Biochemist: Which surface does this binder cover? The target is a DUF2384 domain-containing protein from a Gammaproteobacteria bacterium, and the binder is a 70-residue minibinder. These are the two chains at the start.
Target: MSASLQNQVEITRHIMRVLDEWELPGKEIIKLLELPNKVRLRNLDRFRDGEAFPESQTTLERIEHIAGIADALRTSFPRNAHMGILWMHTPHRRFQNQPPLSILSEQGLNGLRMVRSELDCAFSWSESLSNYK
Starting binder: SGEERERLERTPREERKLYPIIEGFRRQEQELRENPPTSLDELRESILTRIEIRKGIEEAQEEFLRKINQ

Predicted structure:
Amino acid sequence: MSASLQNQVEITRHIMRVLDEWELPGKEIIKLLELPNKVRLRNLDRFRDGEAFPESQTTLERIEHIAGIADALRTSFPRNAHMGILWMHTPHRRFQNQPPLSILSEQGLNGLRMVRSELDCAFSWSESLSNYK
Amino acid sequence: SGEERERLERTPREERKLYPIIEGFRRQEQELRENPPTSLDELRESILTRIEIRKGIEEAQEEFLRKINQ
Repeated sequence: MSASLQNQVEITRHIMRVLDEWELPGKEIIKLLELPNKVRLRNLDRFRDGEAFPESQTTLERIEHIAGIADALRTSFPRNAHMGILWMHTPHRRFQNQPPLSILSEQGLNGLRMVRSELDCAFSWSESLSNYK
Repeated sequence: SGEERERLERTPREERKLYPIIEGFRRQEQELRENPPTSLDELRESILTRIEIRKGIEEAQEEFLRKINQ
């Protein structure tokens, strides 16, 4: 239990760091993670400072994609992390001339999958295989 | 100058030490991609492993920077 709570806090702090690096506004963070209605904008500082996210399968699935996108950005822009953040803010033709961050804000989990698929060939291939039946 | 030459030679020398360490972490990331999580517990473990990989890469990069700035 104590180790499990420690892990949840570690995950929470990591994800808040990633989303803050992307400069995602607090309202968009709450929306993207599907945090419960009781979570208010002012509560986000607690997540930066040692409180764990309310646990849900939906939130953890979104967190896994966020962590995967962060790693794929580092792989795609290995010498300059600023270029990865810029990529997230820059309109792309594949996203109808919208930035990837706008796709996350508008499409939630589907947006996370779309952005991750663009950055990560292995993930994109895995998504294609799971759709064949 | 000799000091300038040492600085020019130090950076590539330290890069050669850094690269295998980063590649080791990249292989761990590849294993995560090849073994997608299938349960809530596996989701948590995969995220924690990514955190540890990121910490390891950051620590190696920080050590590299310290050495080339000596």

Structural biologist: It lies mostly on target helices, with two loops at the edges. Greasy target residues such as I11, L60, I63 and A67 sit among charged ones: E10, E64 and D71 are acidic, R17, R74 and R79 basic. Binder helix 1 runs toward P78 and A122, while helix 2 covers I11, E64 and H14. All of this, structures and outcomes alike, is computed rather than measured, so experiments could disagree.

Biochemist: Start with helix 1. What does R26L do, trading a long positive side chain for a greasy one?

Structural biologist: The modelled interaction gets weaker, so the baseline stays. R26 makes only slight contact with the target's T75 and P78. L26 rests against A122 and W125 instead, but the whole binder is placed differently, so this one contact can't explain the result.

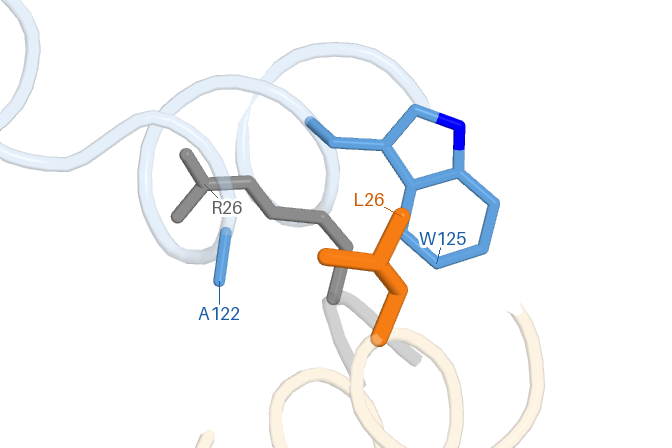
R26L, with the old side chain in gray, the new one in orange and the target's A122 and W125 in blue. Throughout, dashed lines are the polar contacts of just the one model drawn; only those that persist from model to model count as bonds in the text.

Biochemist: In helix 2, T49S removes one methyl group and keeps the hydroxyl. What happens?

Structural biologist: The modelled interaction holds about level, and the baseline is kept. Neither T49 nor S49 has a lasting contact with the target, which probably explains why so small an edit matters little. Elsewhere, binder R54 now sits near target R74, like charge beside like.

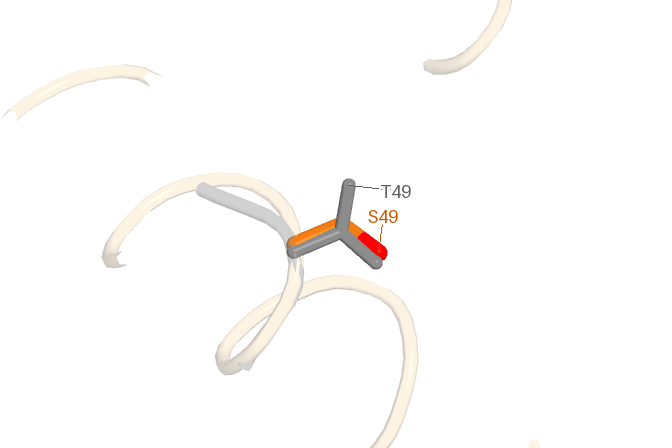
T49S, where no target residue is close enough to be drawn.

Biochemist: Next, three edits at once: E29D/P37A/I47N. One shortens an acid in helix 1, one replaces a loop proline, and one puts a polar amide in helix 2.

Structural biologist: The modelled interaction gets much weaker, and the baseline stays. Before, E29 pairs with R74 but crowds the like-charged D71, P37 rests on E64, and I47 fills a spot between I11, I63 and E64. Afterwards the model can't place the binder reliably, so there are no new contacts to read. Burying a polar amide at 47 may hurt, but the mutant can't separate the three edits.

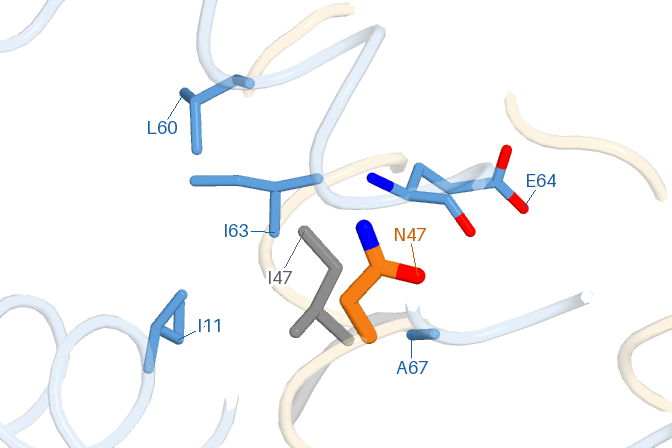
I47N laid onto the earlier design's pose, with the target's I11, L60, I63, E64 and A67.

Biochemist: What about E29Q alone? It keeps the length and drops the negative charge.

Structural biologist: The modelled interaction gets stronger, and this mutant becomes the baseline. E29 has a salt bridge to R74 but sits beside acidic D71. Q29 gives up that bridge, lies against D71 and hydrogen-bonds to T75. Losing the repulsion from D71 likely outweighs losing the bridge. Binder E15 also pairs with R79 now, and Y19 reaches P78, though L40 lets go of L60.

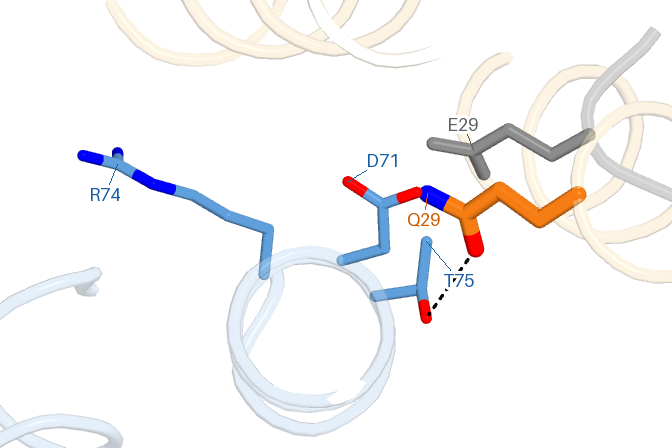
E29Q beside the target's D71, R74 and T75.

Biochemist: Near the end of helix 2, Q61N keeps the amide but shortens the side chain by one carbon. Does length matter there?

Structural biologist: It seems to: the modelled interaction gets much weaker, and the baseline is unchanged. Q61 hydrogen-bonds to R74 and to the backbone of P78, and also lies against P78. N61 manages only a light touch on R74, probably because it is too short to span both. Y19 loses its contact with R79 as well.

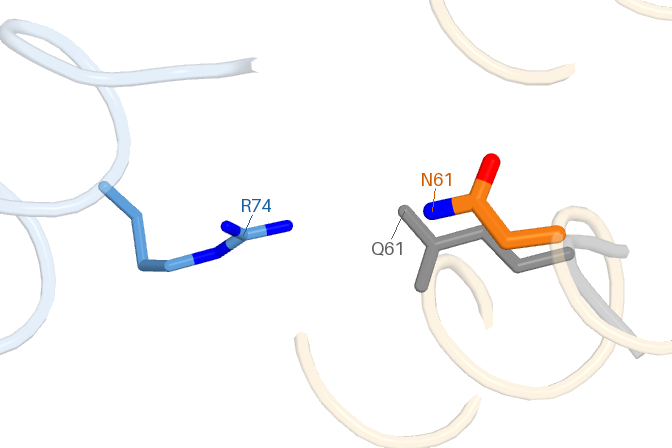
Q61N, with the old binder laid onto the new pose, near the target's R74.

Biochemist: L48P puts a proline in the middle of helix 2. How does that fare?

Structural biologist: The modelled interaction gets much weaker, and the baseline stays. L48 nestles against N7, E10 and I11. With P48, no dependable placement emerges. Proline fits poorly inside a helix, so the edit probably disturbs the helix as well as removing a greasy contact.

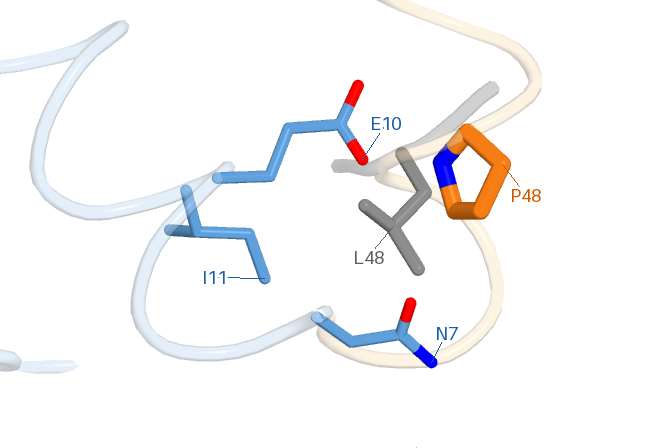
L48P laid onto the earlier design's pose, with the target's N7, E10 and I11.

Biochemist: Back to position 26, now with Q29 in the baseline. R26D reverses the charge.

Structural biologist: The modelled interaction is nearly unchanged, so the edit isn't carried forward. R26 lies on T75 and hydrogen-bonds to the backbone of F123; D26 forms a salt bridge with R74 instead. One polar anchor seems to replace another. Around it, Y19 and Q29 gain hydrogen bonds to R79 and R74, and L40 regains L60, but E15 loses R79 and Y19 loses P78.

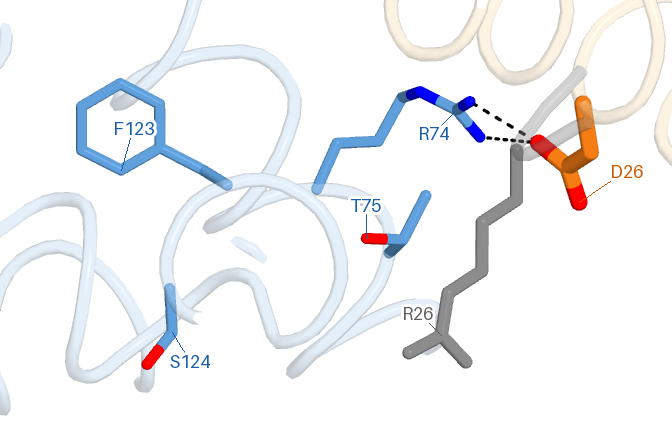
R26D among the target's R74, T75, F123 and S124.

Biochemist: Then a triple, I22H/Q29R/E52S: a polar ring and a positive charge in helix 1, and a small neutral residue in helix 2.

Structural biologist: The modelled interaction gets much weaker, leaving the baseline as it was. H22 still meets T75 and P78, as I22 does. R29 keeps the hydrogen bond to T75 and swaps its contact with D71 for a salt bridge with D120. S52 leaves E10 alone, ending a like-charge clash. The binder shifts, though, and R26 and R33 lose T75 and D120. No single edit can be blamed.

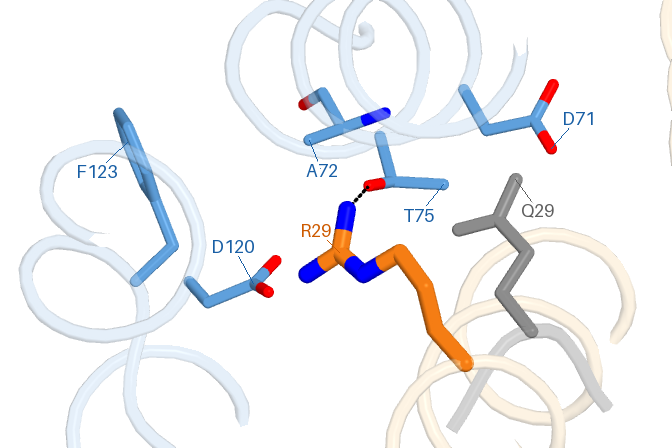
Q29R with the target's D71, A72, T75, D120 and F123.

Biochemist: L18Y, in helix 1, swaps a compact greasy side chain for a bulky ring with a hydroxyl. The result?

Structural biologist: The modelled interaction gets much weaker, and the baseline holds. L18 sits on P78, whereas Y18 finds no lasting contact. Its neighbours suffer too: Y19 leaves P78, and I22 leaves both T75 and P78. The larger ring may simply not fit where leucine does.

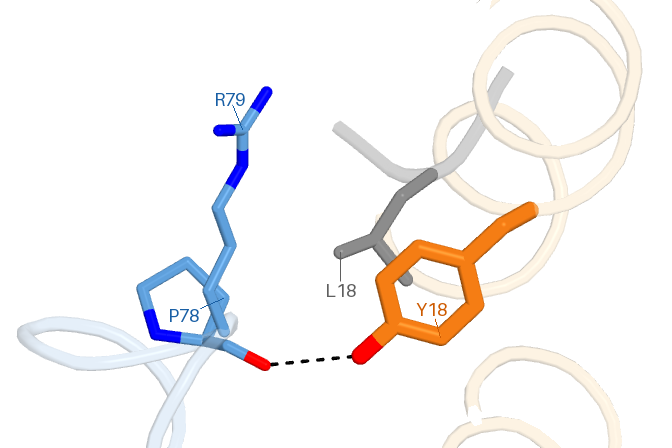
L18Y near the target's P78 and R79.

Biochemist: Would R26L behave differently now that Q29 is in place?

Structural biologist: No, the modelled interaction gets much weaker, and R26 is retained. R26 offers contact with T75 and a hydrogen bond to the backbone of F123. L26 has only a greasy contact with R74, and leucine can't replace that hydrogen bond. Y19 and I22 also lose P78, and E58 loses its salt bridge with R74.

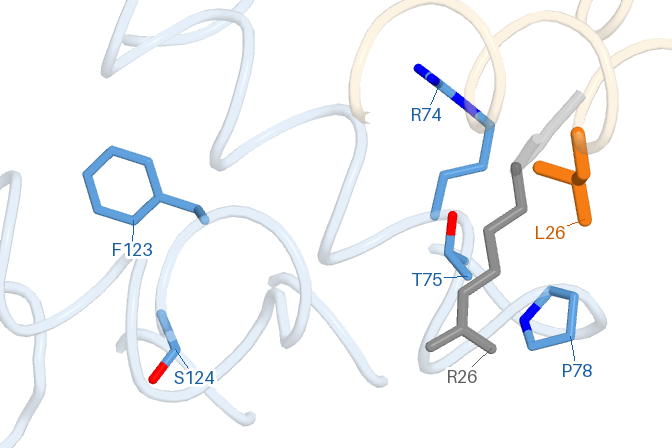
R26L with Q29 in place, among the target's R74, T75, P78, F123 and S124.

Biochemist: In helix 2, I51F trades a branched side chain for a larger aromatic one.

Structural biologist: The modelled interaction gets much weaker, and the edit is dropped. I51 touches E10, I11 and H14; F51 keeps only H14. The ring is probably too big for isoleucine's place. K55 loses its salt bridge with E10, and Q29 its hydrogen bond to T75. New contacts from R26 to the backbone of T75 and from E58 to R74 don't make up for it.

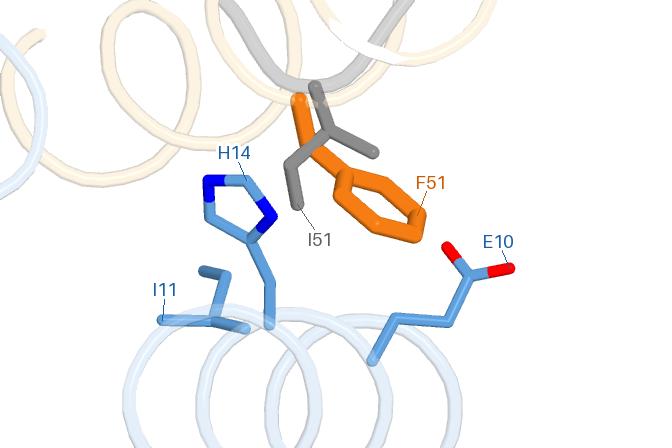
I51F beside the target's E10, I11 and H14.

Biochemist: L48A cuts position 48 down to a methyl group, but should keep the helix. Where does that leave things?

Structural biologist: The modelled interaction gets weaker, though less drastically than with P48, and the baseline stays. A48 is too small to keep L48's contacts with N7, E10 and I11, which is the likely cost. I51 also leaves E10. Y19, R26 and I57 pick up contacts with R79, the backbone of T75, and T75, without rescuing the mutant.

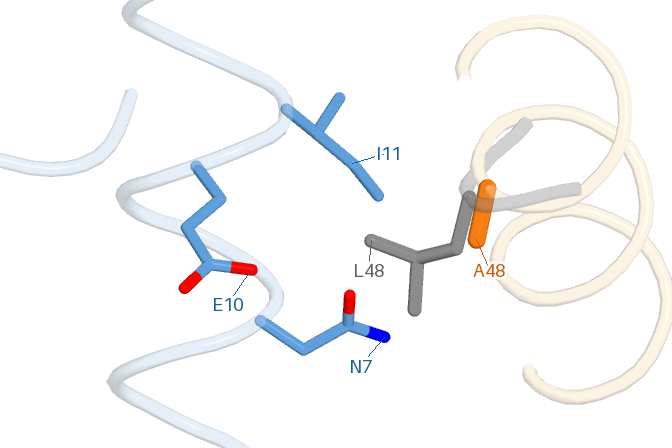
L48A with the target's N7, E10 and I11.

Biochemist: Another triple, Y19N/I47G/E58A, trims an aromatic in helix 1 and a greasy residue and an acid in helix 2.

Structural biologist: The modelled interaction gets much weaker, and none of the three is kept. In the baseline, Y19 covers P78 and R79, I47 meets I11, I63 and E64, and E58 bridges R17 and R74. The mutant has no trustworthy pose. Removing so much side chain plausibly costs contact, but the shares of the three stay unknown.

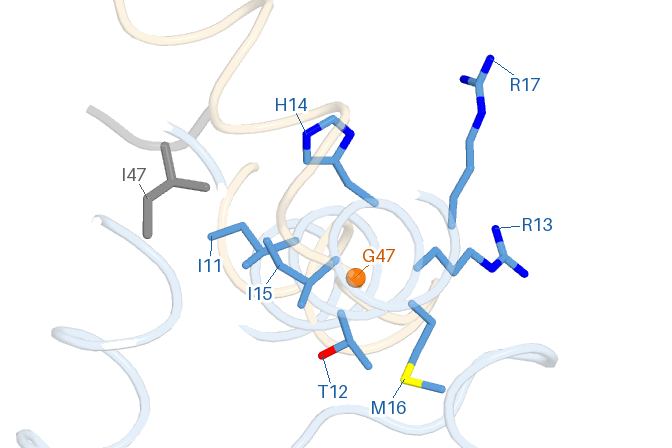
I47G laid onto the earlier design's pose, with the target stretch from I11 to R17.

Biochemist: I22V takes a single carbon from a greasy side chain in helix 1. Is that tolerated?

Structural biologist: Not in the model: the modelled interaction gets much weaker, and I22 remains. Yet V22 touches the same T75 and P78 as I22. Valine is slightly smaller, but the listed contacts don't account for so large a drop.

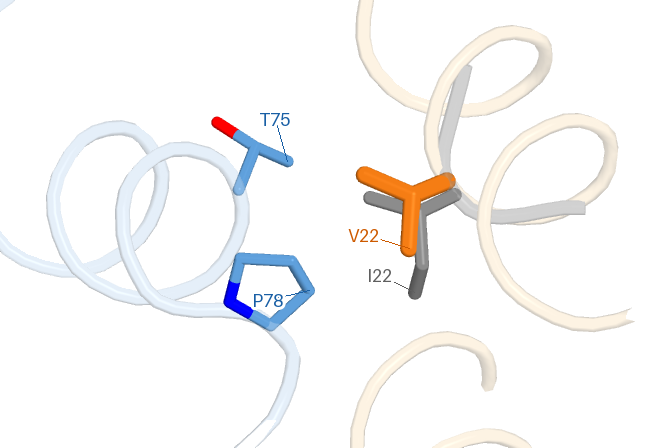
I22V beside the target's T75 and P78.

Biochemist: Now E15K/R26F/L48I: a charge reversal and an aromatic in helix 1, plus a reshaped greasy residue in helix 2.

Structural biologist: The modelled interaction gets much weaker, so the baseline stands. E15 has a salt bridge with R79; K15, positive like R79, has no lasting contact. F26 still lies on T75 but loses the hydrogen bond to the F123 backbone. I48 keeps N7 and I11 but not E10. Y19 and I22 come away from P78 too. Reversing the charge at 15 is a plausible contributor, not a proven one.

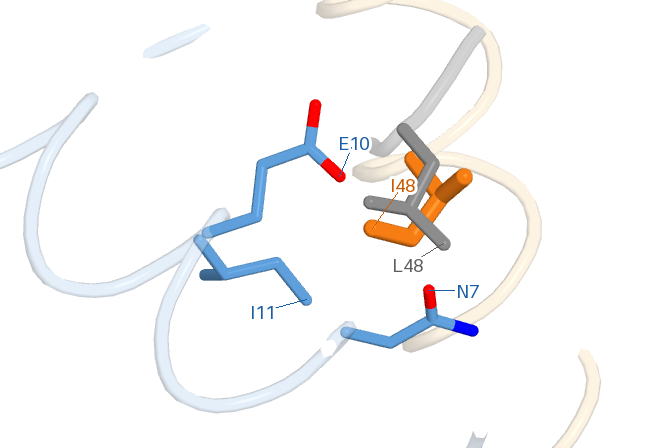
L48I with the target's N7, E10 and I11.

Biochemist: S46R, in helix 2, puts a long positive side chain where a small polar one sits. How does it do?

Structural biologist: The modelled interaction gets much weaker, and S46 stays. Both S46 and R46 only graze E64, so the opposite charge gains no firm pairing. The binder also sits differently on the target, and the contact at 46 doesn't tell us why.

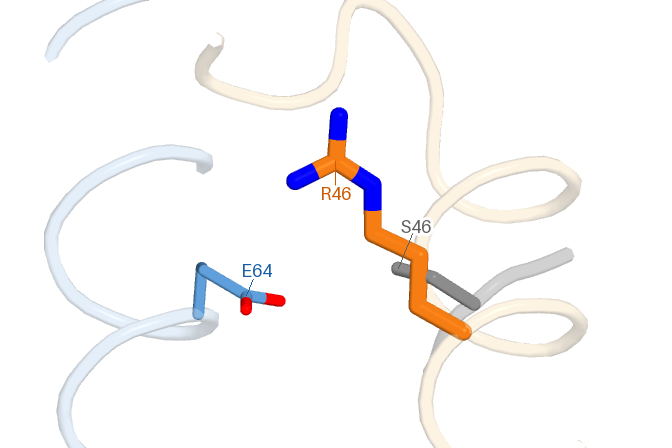
S46R near the target's E64.

Biochemist: And R54H, further along helix 2? It replaces a long, charged side chain with a shorter aromatic ring.

Structural biologist: The modelled interaction gets stronger, and H54 joins Q29 in the new baseline. R54 pairs with E21 and touches H14, but it lies close to two like-charged residues, R17 and R74. H54 lies against H14, A70 and R74, and hydrogen-bonds to R74. Less positive charge beside those arginines probably helps. Q29, I57 and E58 gain contacts with T75, T75 and R74, while R50 loses some contact with D71 and I51 leaves E10.

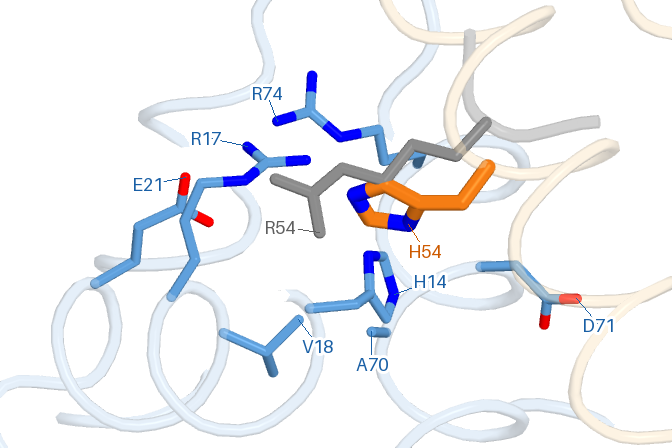
R54H among the target's H14, R17, V18, E21, A70, D71 and R74.

Biochemist: On that baseline, take I22F/R26I/E58Q: an aromatic and a greasy residue in helix 1, and a neutral amide in helix 2.

Structural biologist: The modelled interaction gets weaker, and the baseline stays. F22 still covers T75 and P78, but I26 loses R26's contacts with T75 and W125. Q58 rests on R74 without E58's salt bridges to R17 and R74. The binder shifts, E15 leaves R79, and L8 finds M83 and W87. Lost charge pairing may contribute, but the edits can't be separated.

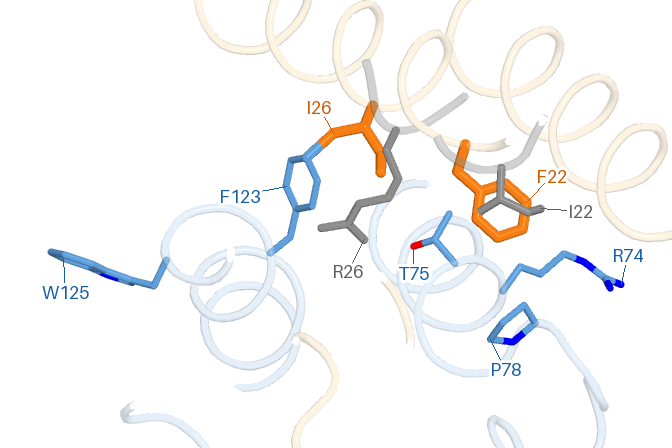
I22F and R26I with the target's R74, T75, P78, F123 and W125.

Biochemist: Next is Q29Y/R33A/R50L: an aromatic for an amide and a small residue for an arginine in helix 1, and a greasy residue for an arginine in helix 2.

Structural biologist: The modelled interaction gets stronger, and all three edits enter the baseline. Q29 already contacts D71 and T75; Y29 covers those plus A72 and D120, and keeps a hydrogen bond to T75. A33 gives up R33's salt bridge with D120, but meets A122 and F123, and its backbone hydrogen-bonds to S126. L50 gives up salt bridges with E64 and D71, escapes nearby R116, and lies on E64, A67 and G68. Added greasy contact may outweigh the lost charge pairs, though the credit can't be divided.

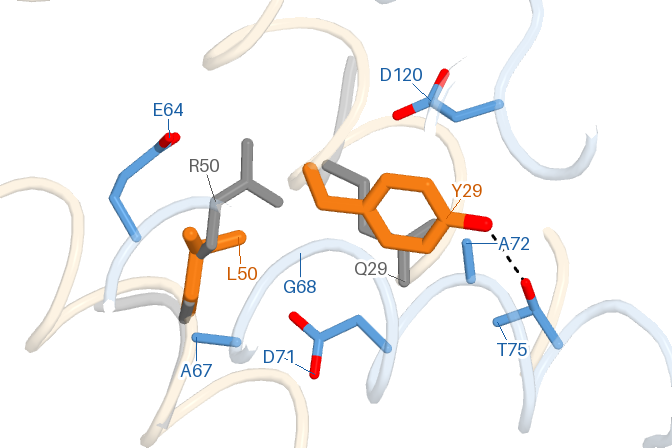
R50L and Q29Y with the target's E64, A67, G68, D71, A72, T75 and D120.

Biochemist: So which design comes out best overall, and how far has it come?

Structural biologist: It is this latest baseline, carrying Q29Y, R33A, R50L and R54H relative to the start. Its modelled interaction is much stronger than the starting design's, and its predicted pose is a confident one.
Best design: SGEERERLERTPREERKLYPIIEGFRRQYQELAENPPTSLDELRESILTLIEIHKGIEEAQEEFLRKINQ

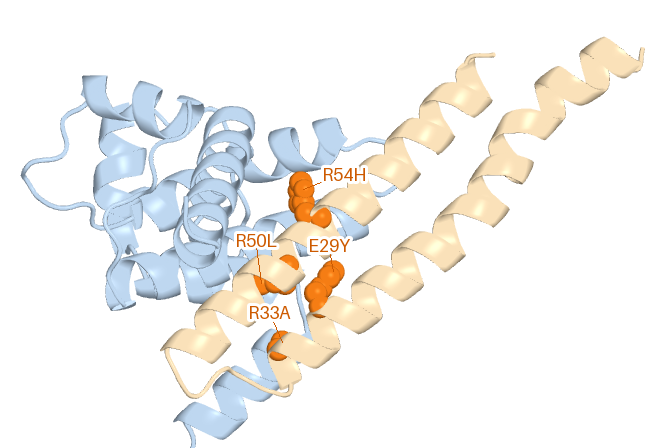
The whole complex, with the target in pale blue, the binder in pale orange and the side chains that differ from the start as orange spheres.

Biochemist: What, then, does this target want from a binder?

Structural biologist: The predictions favor a snug greasy core with polar contacts around it. In helix 2, keep leucine at 48 against N7 and I11, and isoleucine at 51 against I11 and H14. Alanine or proline at 48 and phenylalanine at 51 each weaken the modelled interaction on their own. I47 looks like part of the same core, but it was only changed alongside other residues.

In helix 1, L18 and I22 should stay as they are beside P78; even valine at 22 does badly, for reasons the contacts don't show. Q61 needs its full length to reach R74 and the P78 backbone.

Charge depends on the neighbours. Avoid an acid at 29, next to D71: glutamine is better, and tyrosine appears in the best design, though it arrived with other edits. At 54, near R17 and R74, histidine beats arginine. At 26, arginine and aspartate do about equally well, while leucine fails twice. E15 and E58 suit the basic R79, R17 and R74, but the evidence against replacing them comes only from combined edits.

Leucine at 50 and alanine at 33 are promising on the same terms, since they were never tried alone. Leave S46 small, and expect little from T49, which faces no target residue.